The target is the RutC family protein YoaB.

Target sequence: MPITRLGTDANPNMASAVVHNGILTTMGVIDVTKDANLEQQAQNILDKIDALLKEGGTDKSKLLTANIWLKDIGRDFAPFNTVWQKWILPDNKPIRACVEANLAFPQLLVEIQVTAAVE

Starting nanobody, numbered sequentially along the chain: EVQLVESGGGLVQAGDSLRLSCTASGRDLEYDVVAWFRQAPGKEREFVSVIQSVIEIIDYADSVRGRFSISADSAKNTVYLQMNSLKPEDTAVYYCAVRVNDYLFSMKKDSKYDHWGQGTQVTVSS

Backbone model:
Amino acid sequence: MPITRLGTDANPNMASAVVHNGILTTMGVIDVTKDANLEQQAQNILDKIDALLKEGGTDKSKLLTANIWLKDIGRDFAPFNTVWQKWILPDNKPIRACVEANLAFPQLLVEIQVTAAVE
Amino acid sequence: EVQLVESGGGLVQAGDSLRLSCTASGRDLEYDVVAWFRQAPGKEREFVSVIQSVIEIIDYADSVRGRFSISADSAKNTVYLQMNSLKPEDTAVYYCAVRVNDYLFSMKKDSKYDHWGQGTQVTVSS
């Protein structure tokens, strides 16, 4: 099965997404907007995920998995979930893990990686 | 209003160095994707180099890799292009361009950039 790679010219260290065996997997998606709070970073990341899914020939109705890393889960789990719940489709929810982690850059509050089915 | 001002161009001889500067008002370049493009007479505008400072992305066109280096000084809101070992084929108008927080797809396509400077001429004589 061929591997399709999206965004290969965006970052010299990685692709933005890959499609293999009918599954699209994104990179860990982040947002670097200046002074963005958790809700703003989360919304911007979800908009980017929508764009990656569309470019890969799918959409969020076909989400399979989501991994969410929060810098401060005690502070941010509830506000993150508010943004997340508005974005997902209630009848097509992915499975999810949401955990705390130090992220690669100090301004990052959240990072999200998803997989989706591609028909 | 976003304004980008390039400076540092000029007439030099092959083998010389120049340093271009791109200074912005209206945006903080540290958080943007900032690129240099160039356009030689009779040619299409081409990608030269890109930086995104927050996530430490730096890339170059193959034609300049090893000779040019891009860097940023966030305190001065300025991005630099150090051009070493200049060749006559580097002769072009050099443009600074900014793209707001979009690192998902190619950073090398000029149609994806939101704000542009007026350009600075670099002329390299043999």
């Amino acid at each position: 099965m061929p591997i399709t790679r999206l965004g290969t010219d965006a970052n010299p260290n990685m692709a933005s997404a890959v499609v293999h065996n009918g599954i699209l997997t994104t990179m860990g998606v982040i947002d670097v907007t200046k002074d963005a709070n958790l809700e703003q970073q989360a919304q911007n990341i979800l908009d980017k995920i929508d764009a990656l899914l569309k470019e890969g020939g799918t959409d969020k109705s076909k989400l399979l998995t989501a991994n969410i890393w929060l810098k401060d889960i005690g502070r941010d789990f509830a506000p993150f979930n508010t943004v997340w719940q508005k974005w997902i489709l209630p009848d097509n929810k992915p499975i999810r893990a949401c955990v705390e982690a130090n992220l690669a850059f100090p301004q990052l509050l959240v990072e999200i990686q998803v997989t989706a089915a591609v028909e | 209003e976003v304004q980008l001002v390039e400076s540092g161009g000029g007439l030099v001889q092959a083998g010389d160095s120049l340093r271009l500067s791109c200074t912005a008002s209206g945006r903080d370049l540290e958080y943007d994707v900032v690129a240099w493009f160039r356009q030689a007479p009779g040619k299409e505008r081409e990608f030269v180099s890109v930086i995104q400072s927050v996530i430490e992305i730096i890339d170059y066109a193959d034609s300049v890799r090893g000779r040019f280096s891009i860097s940023a000084d966030s305190a001065k809101n300025t991005v630099y292009l150090q051009m070493n070992s200049l060749k006559p084929e580097d002769t072009a108008v050099y443009y600074c361009a900014v793209r707001v927080n979009d690192y998902l797809f190619s950073m090398k396509k000029d149609s994806k950039y939101d704000h542009w400077g007026q350009g600075t001429q670099v002329t390299v004589s043999s």

All structures and binding changes here come from computer prediction, with nothing measured in the lab.

## Mutant 1: positions 31 and 106

The binder's Tyr31 in CDR1 packs against target Lys34, while its Ser106 in CDR3 only grazes target Asp9 and Ala10. With Tyr31 to Asn and Ser106 to Gln, predicted binding is much weaker. No reliable pose emerges, so the contacts cannot tell us why.

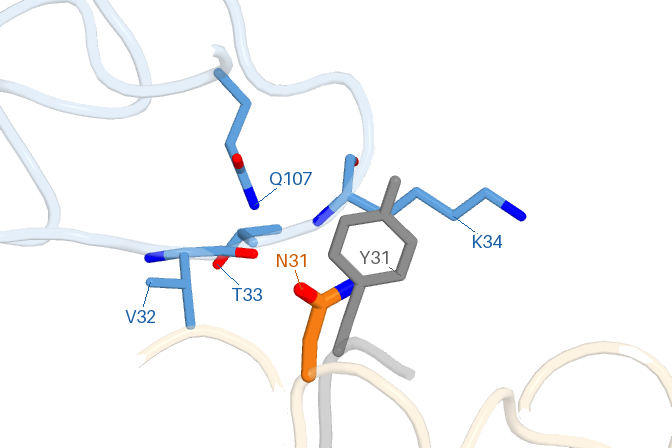
Tyr31 to Asn near target Val32, Thr33, Lys34 and Gln107, with the old side chain gray, the new one orange and target residues blue. Here and below, any dashes link polar atoms that lie close in one sampled model; the discussion ignores those that don't recur across predictions.

## Mutant 2: positions 31 and 56

Tyr31 to Asn now comes with Glu56 to Trp, replacing a CDR2 residue that rests on target Phe105. The pair is predicted to diminish binding sharply. Again the placement is uncertain, and suspicion falls on the mutation both mutants share.

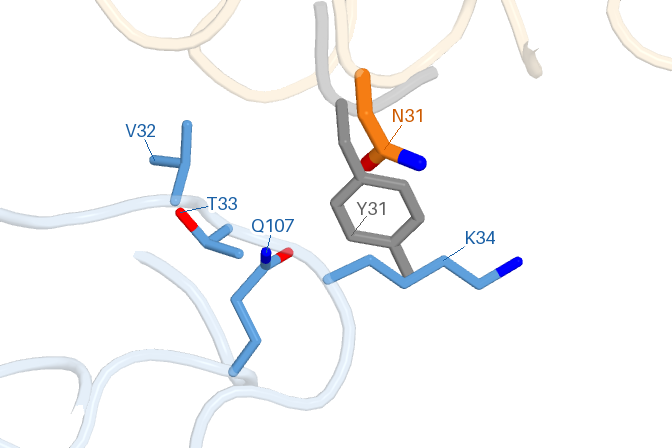
Tyr31 to Asn beside target Val32, Thr33, Lys34 and Gln107.

## Mutant 3: position 31

Tyr31 to Leu changes only the residue lying against target Lys34. This is expected to reduce affinity greatly, and it too yields no trustworthy pose. Hydrophobicity alone seems insufficient here; a flat ring may better cover the lysine's long side chain.

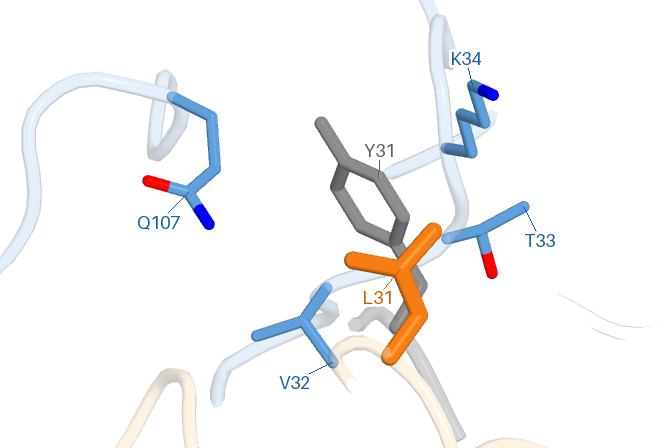
Tyr31 to Leu with target Val32, Thr33, Lys34 and Gln107.

## Mutant 4: positions 31 and 59

Tyr31 to Trp enlarges the ring on target Lys34, and Asp59 to Trp replaces a CDR2 residue with no consistent target contact. Predicted binding is stronger, and this becomes the current lead. Trp31 spreads across target Val32, Thr33, Lys34 and Gln107, while Trp59 covers the target loop from Asp9 to Pro12. Both broad rings plausibly bury more surface, though their contributions cannot be separated.

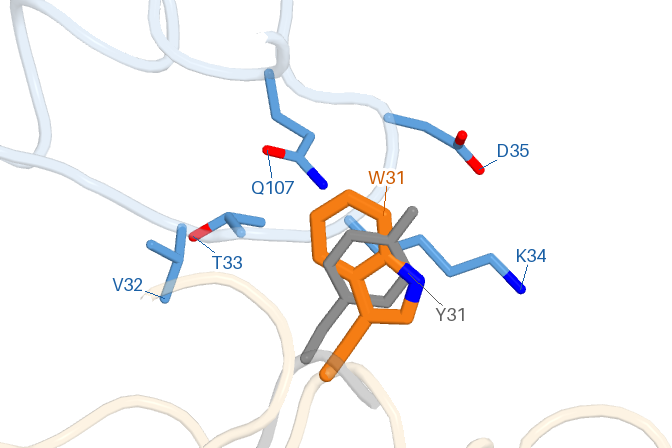
Tyr31 to Trp among target Val32, Thr33, Lys34, Asp35 and Gln107.

## Mutant 5: position 103

In the current lead, CDR3's Tyr103 only brushes target Ala10 and Lys48. Tyr103 to Leu leaves predicted binding about the same and is not kept. The leucine finds target Val32, but the ring appears dispensable either way.

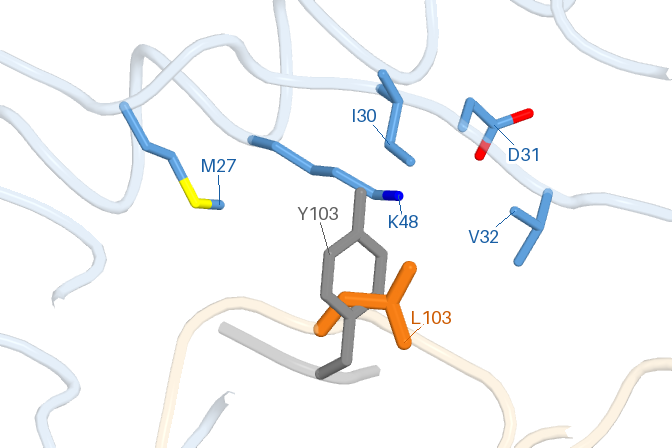
Tyr103 to Leu near target Met27, Ile30, Asp31, Val32 and Lys48.

## Mutant 6: positions 59 and 104

Trp59 to Ser removes the ring over target Asp9 to Pro12. Leu104 to Glu alters a CDR3 residue that packs against helical Lys48 and Leu52 of the target and hydrogen-bonds through its backbone to target Ser16. Together they are expected to hurt binding. Ser59 hardly reaches the loop, and Glu104 makes no lasting contact. Lost packing and the cost of burying a charge could both contribute.

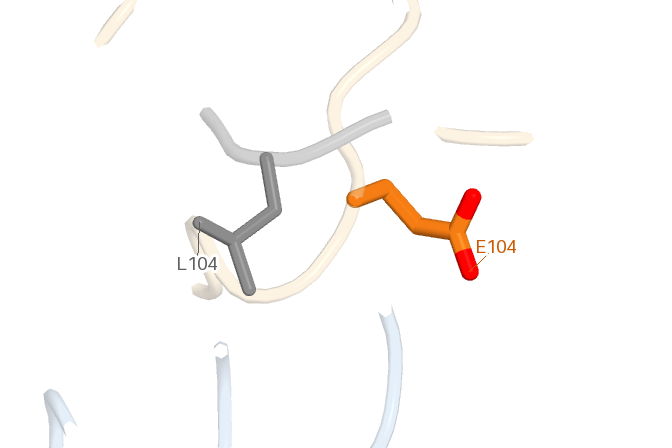
Leu104 to Glu, with the old binder laid onto the new pose and no target residue close enough to draw.

## Mutant 7: positions 104 and 108

Leu104 to His changes the same contact with target Ser16, Lys48 and Leu52, and Lys108 to Gly removes a CDR3 side chain lying on target Asp9. Predicted binding is weaker. His104 fails to settle against the target, and Gly108 scarcely meets the aspartate. A polar ring may suit the leucine's site poorly, but either mutation could be responsible.

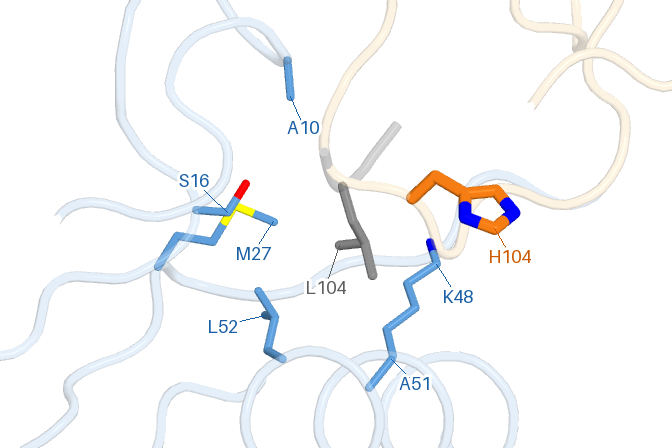
Leu104 to His with target Ala10, Ser16, Met27, Lys48, Ala51 and Leu52.

## Mutant 8: position 28

Asp28 in CDR1 forms a salt bridge with target Lys34. Lengthening it, Asp28 to Glu, has essentially no effect on predicted affinity, so the aspartate stays. Glutamate keeps the bridge and adds some packing on the lysine, suggesting that either acid serves.

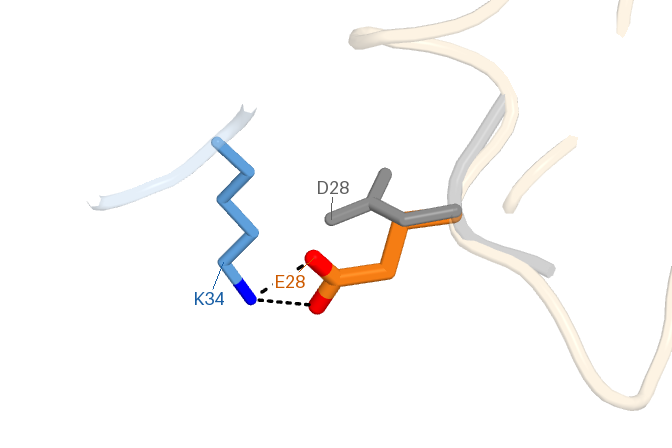
Asp28 to Glu next to target Lys34.

## Mutant 9: position 104

Leu104 to Ile shifts the branch point of the side chain against target Lys48 and Leu52. This is predicted to boost binding and joins the current lead. Ile104 retains those contacts and the backbone bond to target Ser16, and also reaches target Met27. With size and hydrophobicity unchanged, a better shape fit is the likely reason.

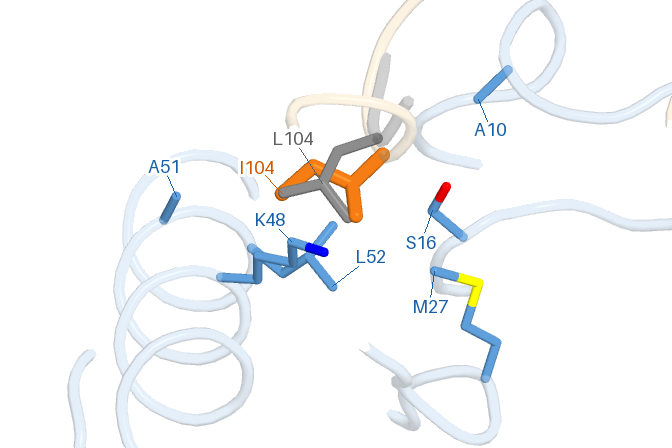
Leu104 to Ile among target Ala10, Ser16, Met27, Lys48, Ala51 and Leu52.

## Mutant 10: positions 55 and 57

In CDR2, Ile55 sits on target Phe105 and Ile57 on target Asn11 and Pro12. Ile55 to Phe with Ile57 to Asn makes predicted binding far weaker. Phe55 reaches target Ile30 and Val32 as well, but Asn57 keeps only the proline. The binder's Val54 leaves target Val32 and Gln107, and its Trp31 leaves target Thr33. The bulkier ring may displace its neighbors, although the polar asparagine could share the blame.

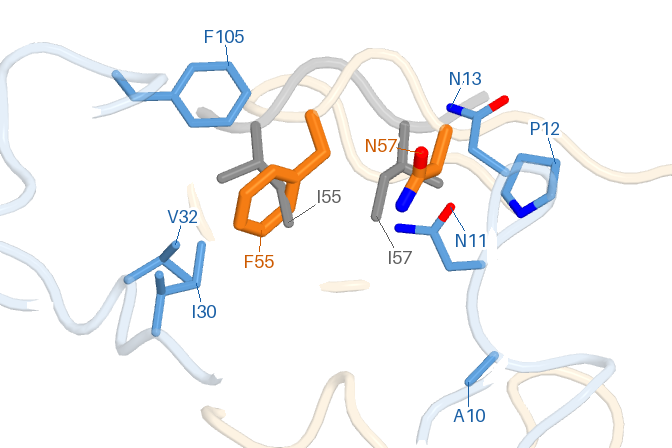
Ile55 to Phe and Ile57 to Asn with target Ala10 to Asn13, Ile30, Val32 and Phe105.

## Mutant 11: positions 28 and 108

Asp28 to Asn and Lys108 to Met neutralize two binder residues, salt-bridged to target Lys34 and Asp9 respectively. The combination is expected to reduce affinity. Asn28 makes only glancing contact, and Met108 still packs on the aspartate but cannot pair with its charge. At least one bridge probably matters.

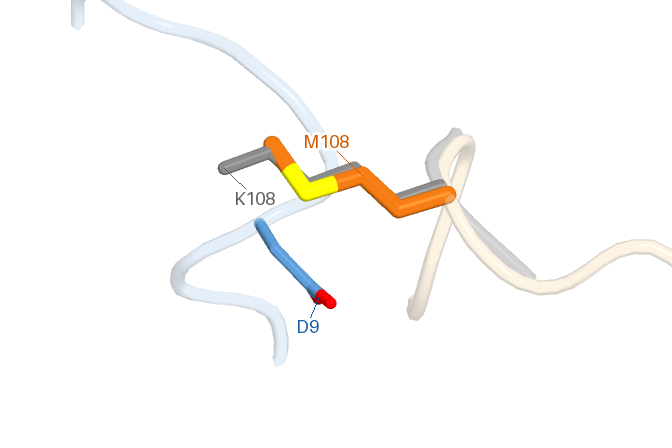
Lys108 to Met beside target Asp9.

## Mutant 12: position 106

Ser106 to Asn enlarges a binder residue that just skims target Asp9 and Ala10. It is predicted to diminish binding. Asn106 does pack against the aspartate, so the contacts leave the loss unexplained; perhaps space is tight.

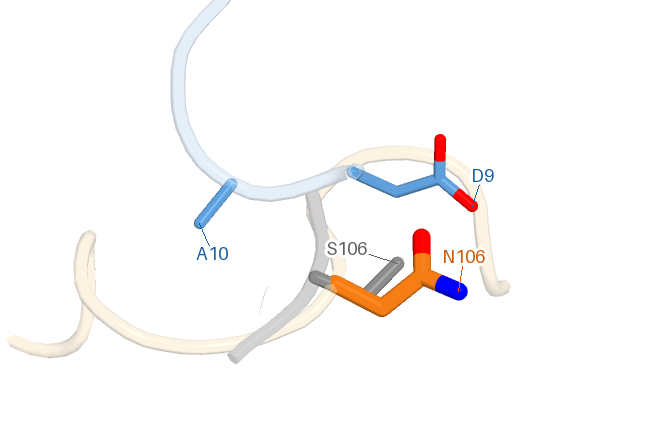
Ser106 to Asn near target Asp9 and Ala10.

## Mutant 13: positions 57 and 105

Ile57 to Leu swaps isomers on target Asn11 and Pro12, while Phe105 to Lys replaces the binder's CDR3 ring on target Ala51, Leu52 and Glu55. Predicted binding is weaker. Leu57 keeps both contacts, but Lys105 abandons the helix instead of pairing with the glutamate, and Ile104 loses its bond to target Ser16. That points to the missing ring, without isolating it.

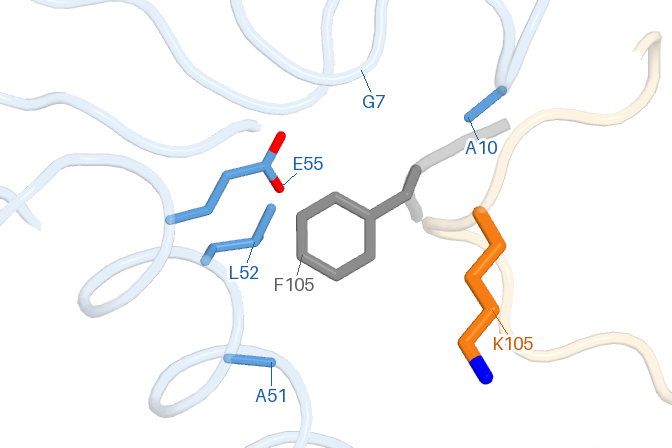
Phe105 to Lys with target Gly7, Ala10, Ala51, Leu52 and Glu55.

## Mutant 14: positions 59 and 104

Trp59 to Tyr shrinks the ring on target Asp9 to Pro12, and Ile104 to Tyr adds one at target Met27, Lys48 and Leu52. This is expected to hurt binding. Tyr59 holds only the proline, and Tyr104 has no stable partner. Tyrosine may be too small for the first site and too bulky or polar for the second.

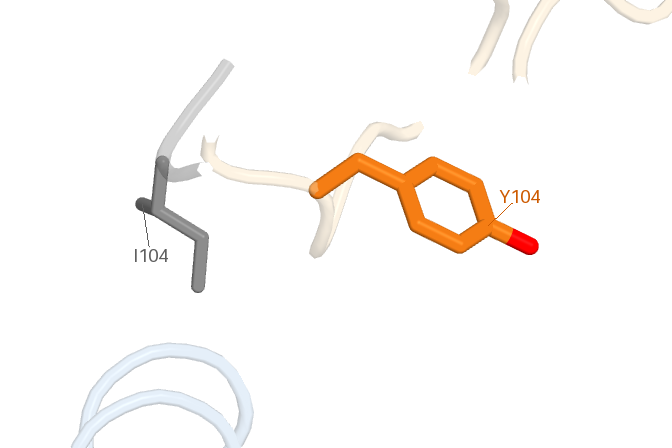
Ile104 to Tyr, with the old binder laid onto the new pose and no target residue near enough to show.

## Mutant 15: positions 54 and 103

Val54 to Ile extends a CDR2 side chain on target Val32 and Gln107. Tyr103 to Pro replaces a residue that now hydrogen-bonds to the backbone of target Ile30. The pair is expected to enhance affinity and becomes the current lead. Ile54 keeps the same partners, and Pro103 merely brushes target Ala10. The binder's Asp102 gains a hydrogen bond to the backbone of target Val32, though it also nears the like-charged target Asp31. Fuller packing or a proline-stiffened CDR3 could explain the gain.

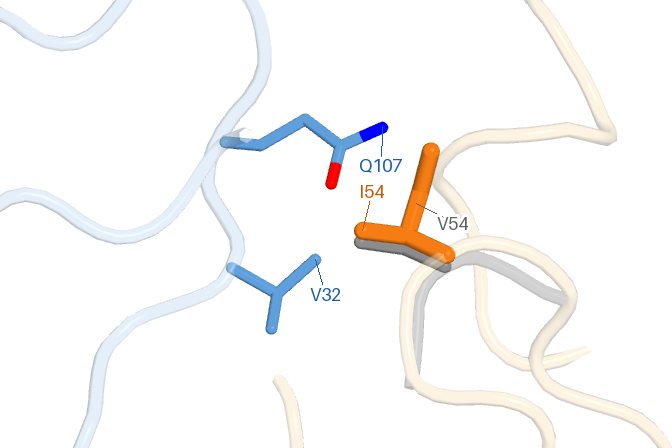
Val54 to Ile against target Val32 and Gln107.

## Mutant 16: positions 56 and 105

Glu56 to Leu changes a contact with target Phe105, and Phe105 to Pro takes the binder's own ring off target Ala51, Leu52 and Glu55. Predicted binding is much weaker. Leu56 keeps its partner, but Pro105 packs only on target Ala10, and the hydrogen bonds to target Ser16 and Val32 disappear. The proline likely both uncovers the helix and distorts CDR3, though Leu56 may contribute.

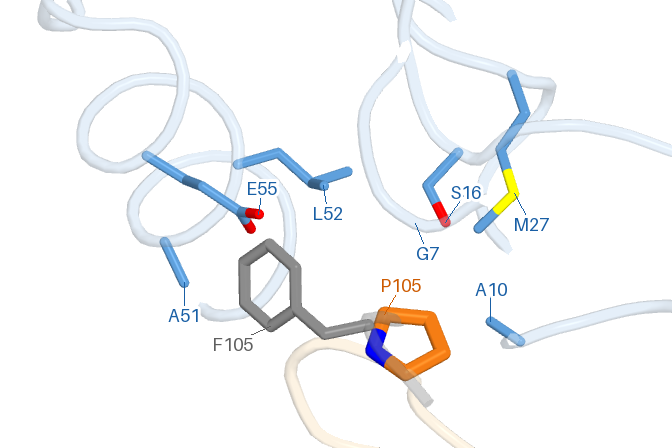
Phe105 to Pro with target Gly7, Ala10, Ser16, Met27, Ala51, Leu52 and Glu55.

## What the predictions favor

The best design is mutant 15, carrying Tyr31 to Trp, Val54 to Ile, Asp59 to Trp, Tyr103 to Pro and Leu104 to Ile. Its interface is confidently modelled, and its predicted binding is far stronger than the starting nanobody's.

Final sequence: EVQLVESGGGLVQAGDSLRLSCTASGRDLEWDVVAWFRQAPGKEREFVSVIQSIIEIIWYADSVRGRFSISADSAKNTVYLQMNSLKPEDTAVYYCAVRVNDPIFSMKKDSKYDHWGQGTQVTVSS

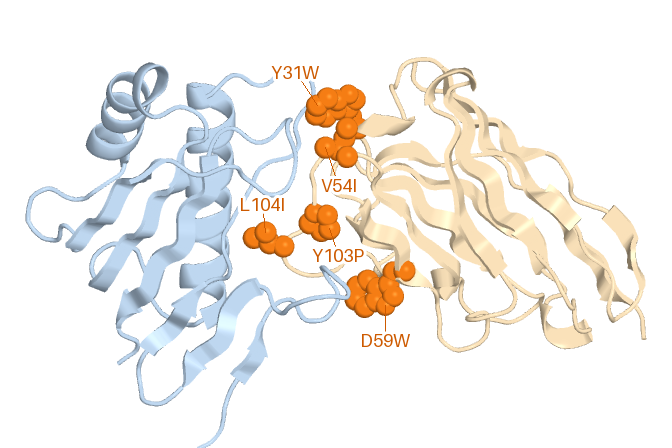
The final complex, with the target pale blue, the binder pale orange and side chains that differ from the start as orange spheres.

The predictions favor broad aromatic rings over the target's loops: binder Trp31 on target Val32 to Lys34, and binder Trp59 on target Asp9 to Pro12. The target helix around Leu52 appears to want a branched aliphatic residue at binder position 104, preferably isoleucine, with phenylalanine beside it at 105. Isoleucines at binder positions 54, 55 and 57 supply packing on target Val32, Phe105 and Pro12. Complementary charges complete the interface, with an acid at binder position 28 facing target Lys34, binder Asp102 facing target Lys48, and binder Lys108 facing target Asp9. Binder position 103 needs no aromatic ring.

On the binder, the predictions argue against nonaromatic residues at 31, polar or bulky ones at 104, and enlarging Ser106. Replacing Phe105, shrinking Trp59, neutralizing the charges at 28 and 108, and combining a ring at 55 with a polar residue at 57 also look unfavorable, though those changes were seen only in double mutants.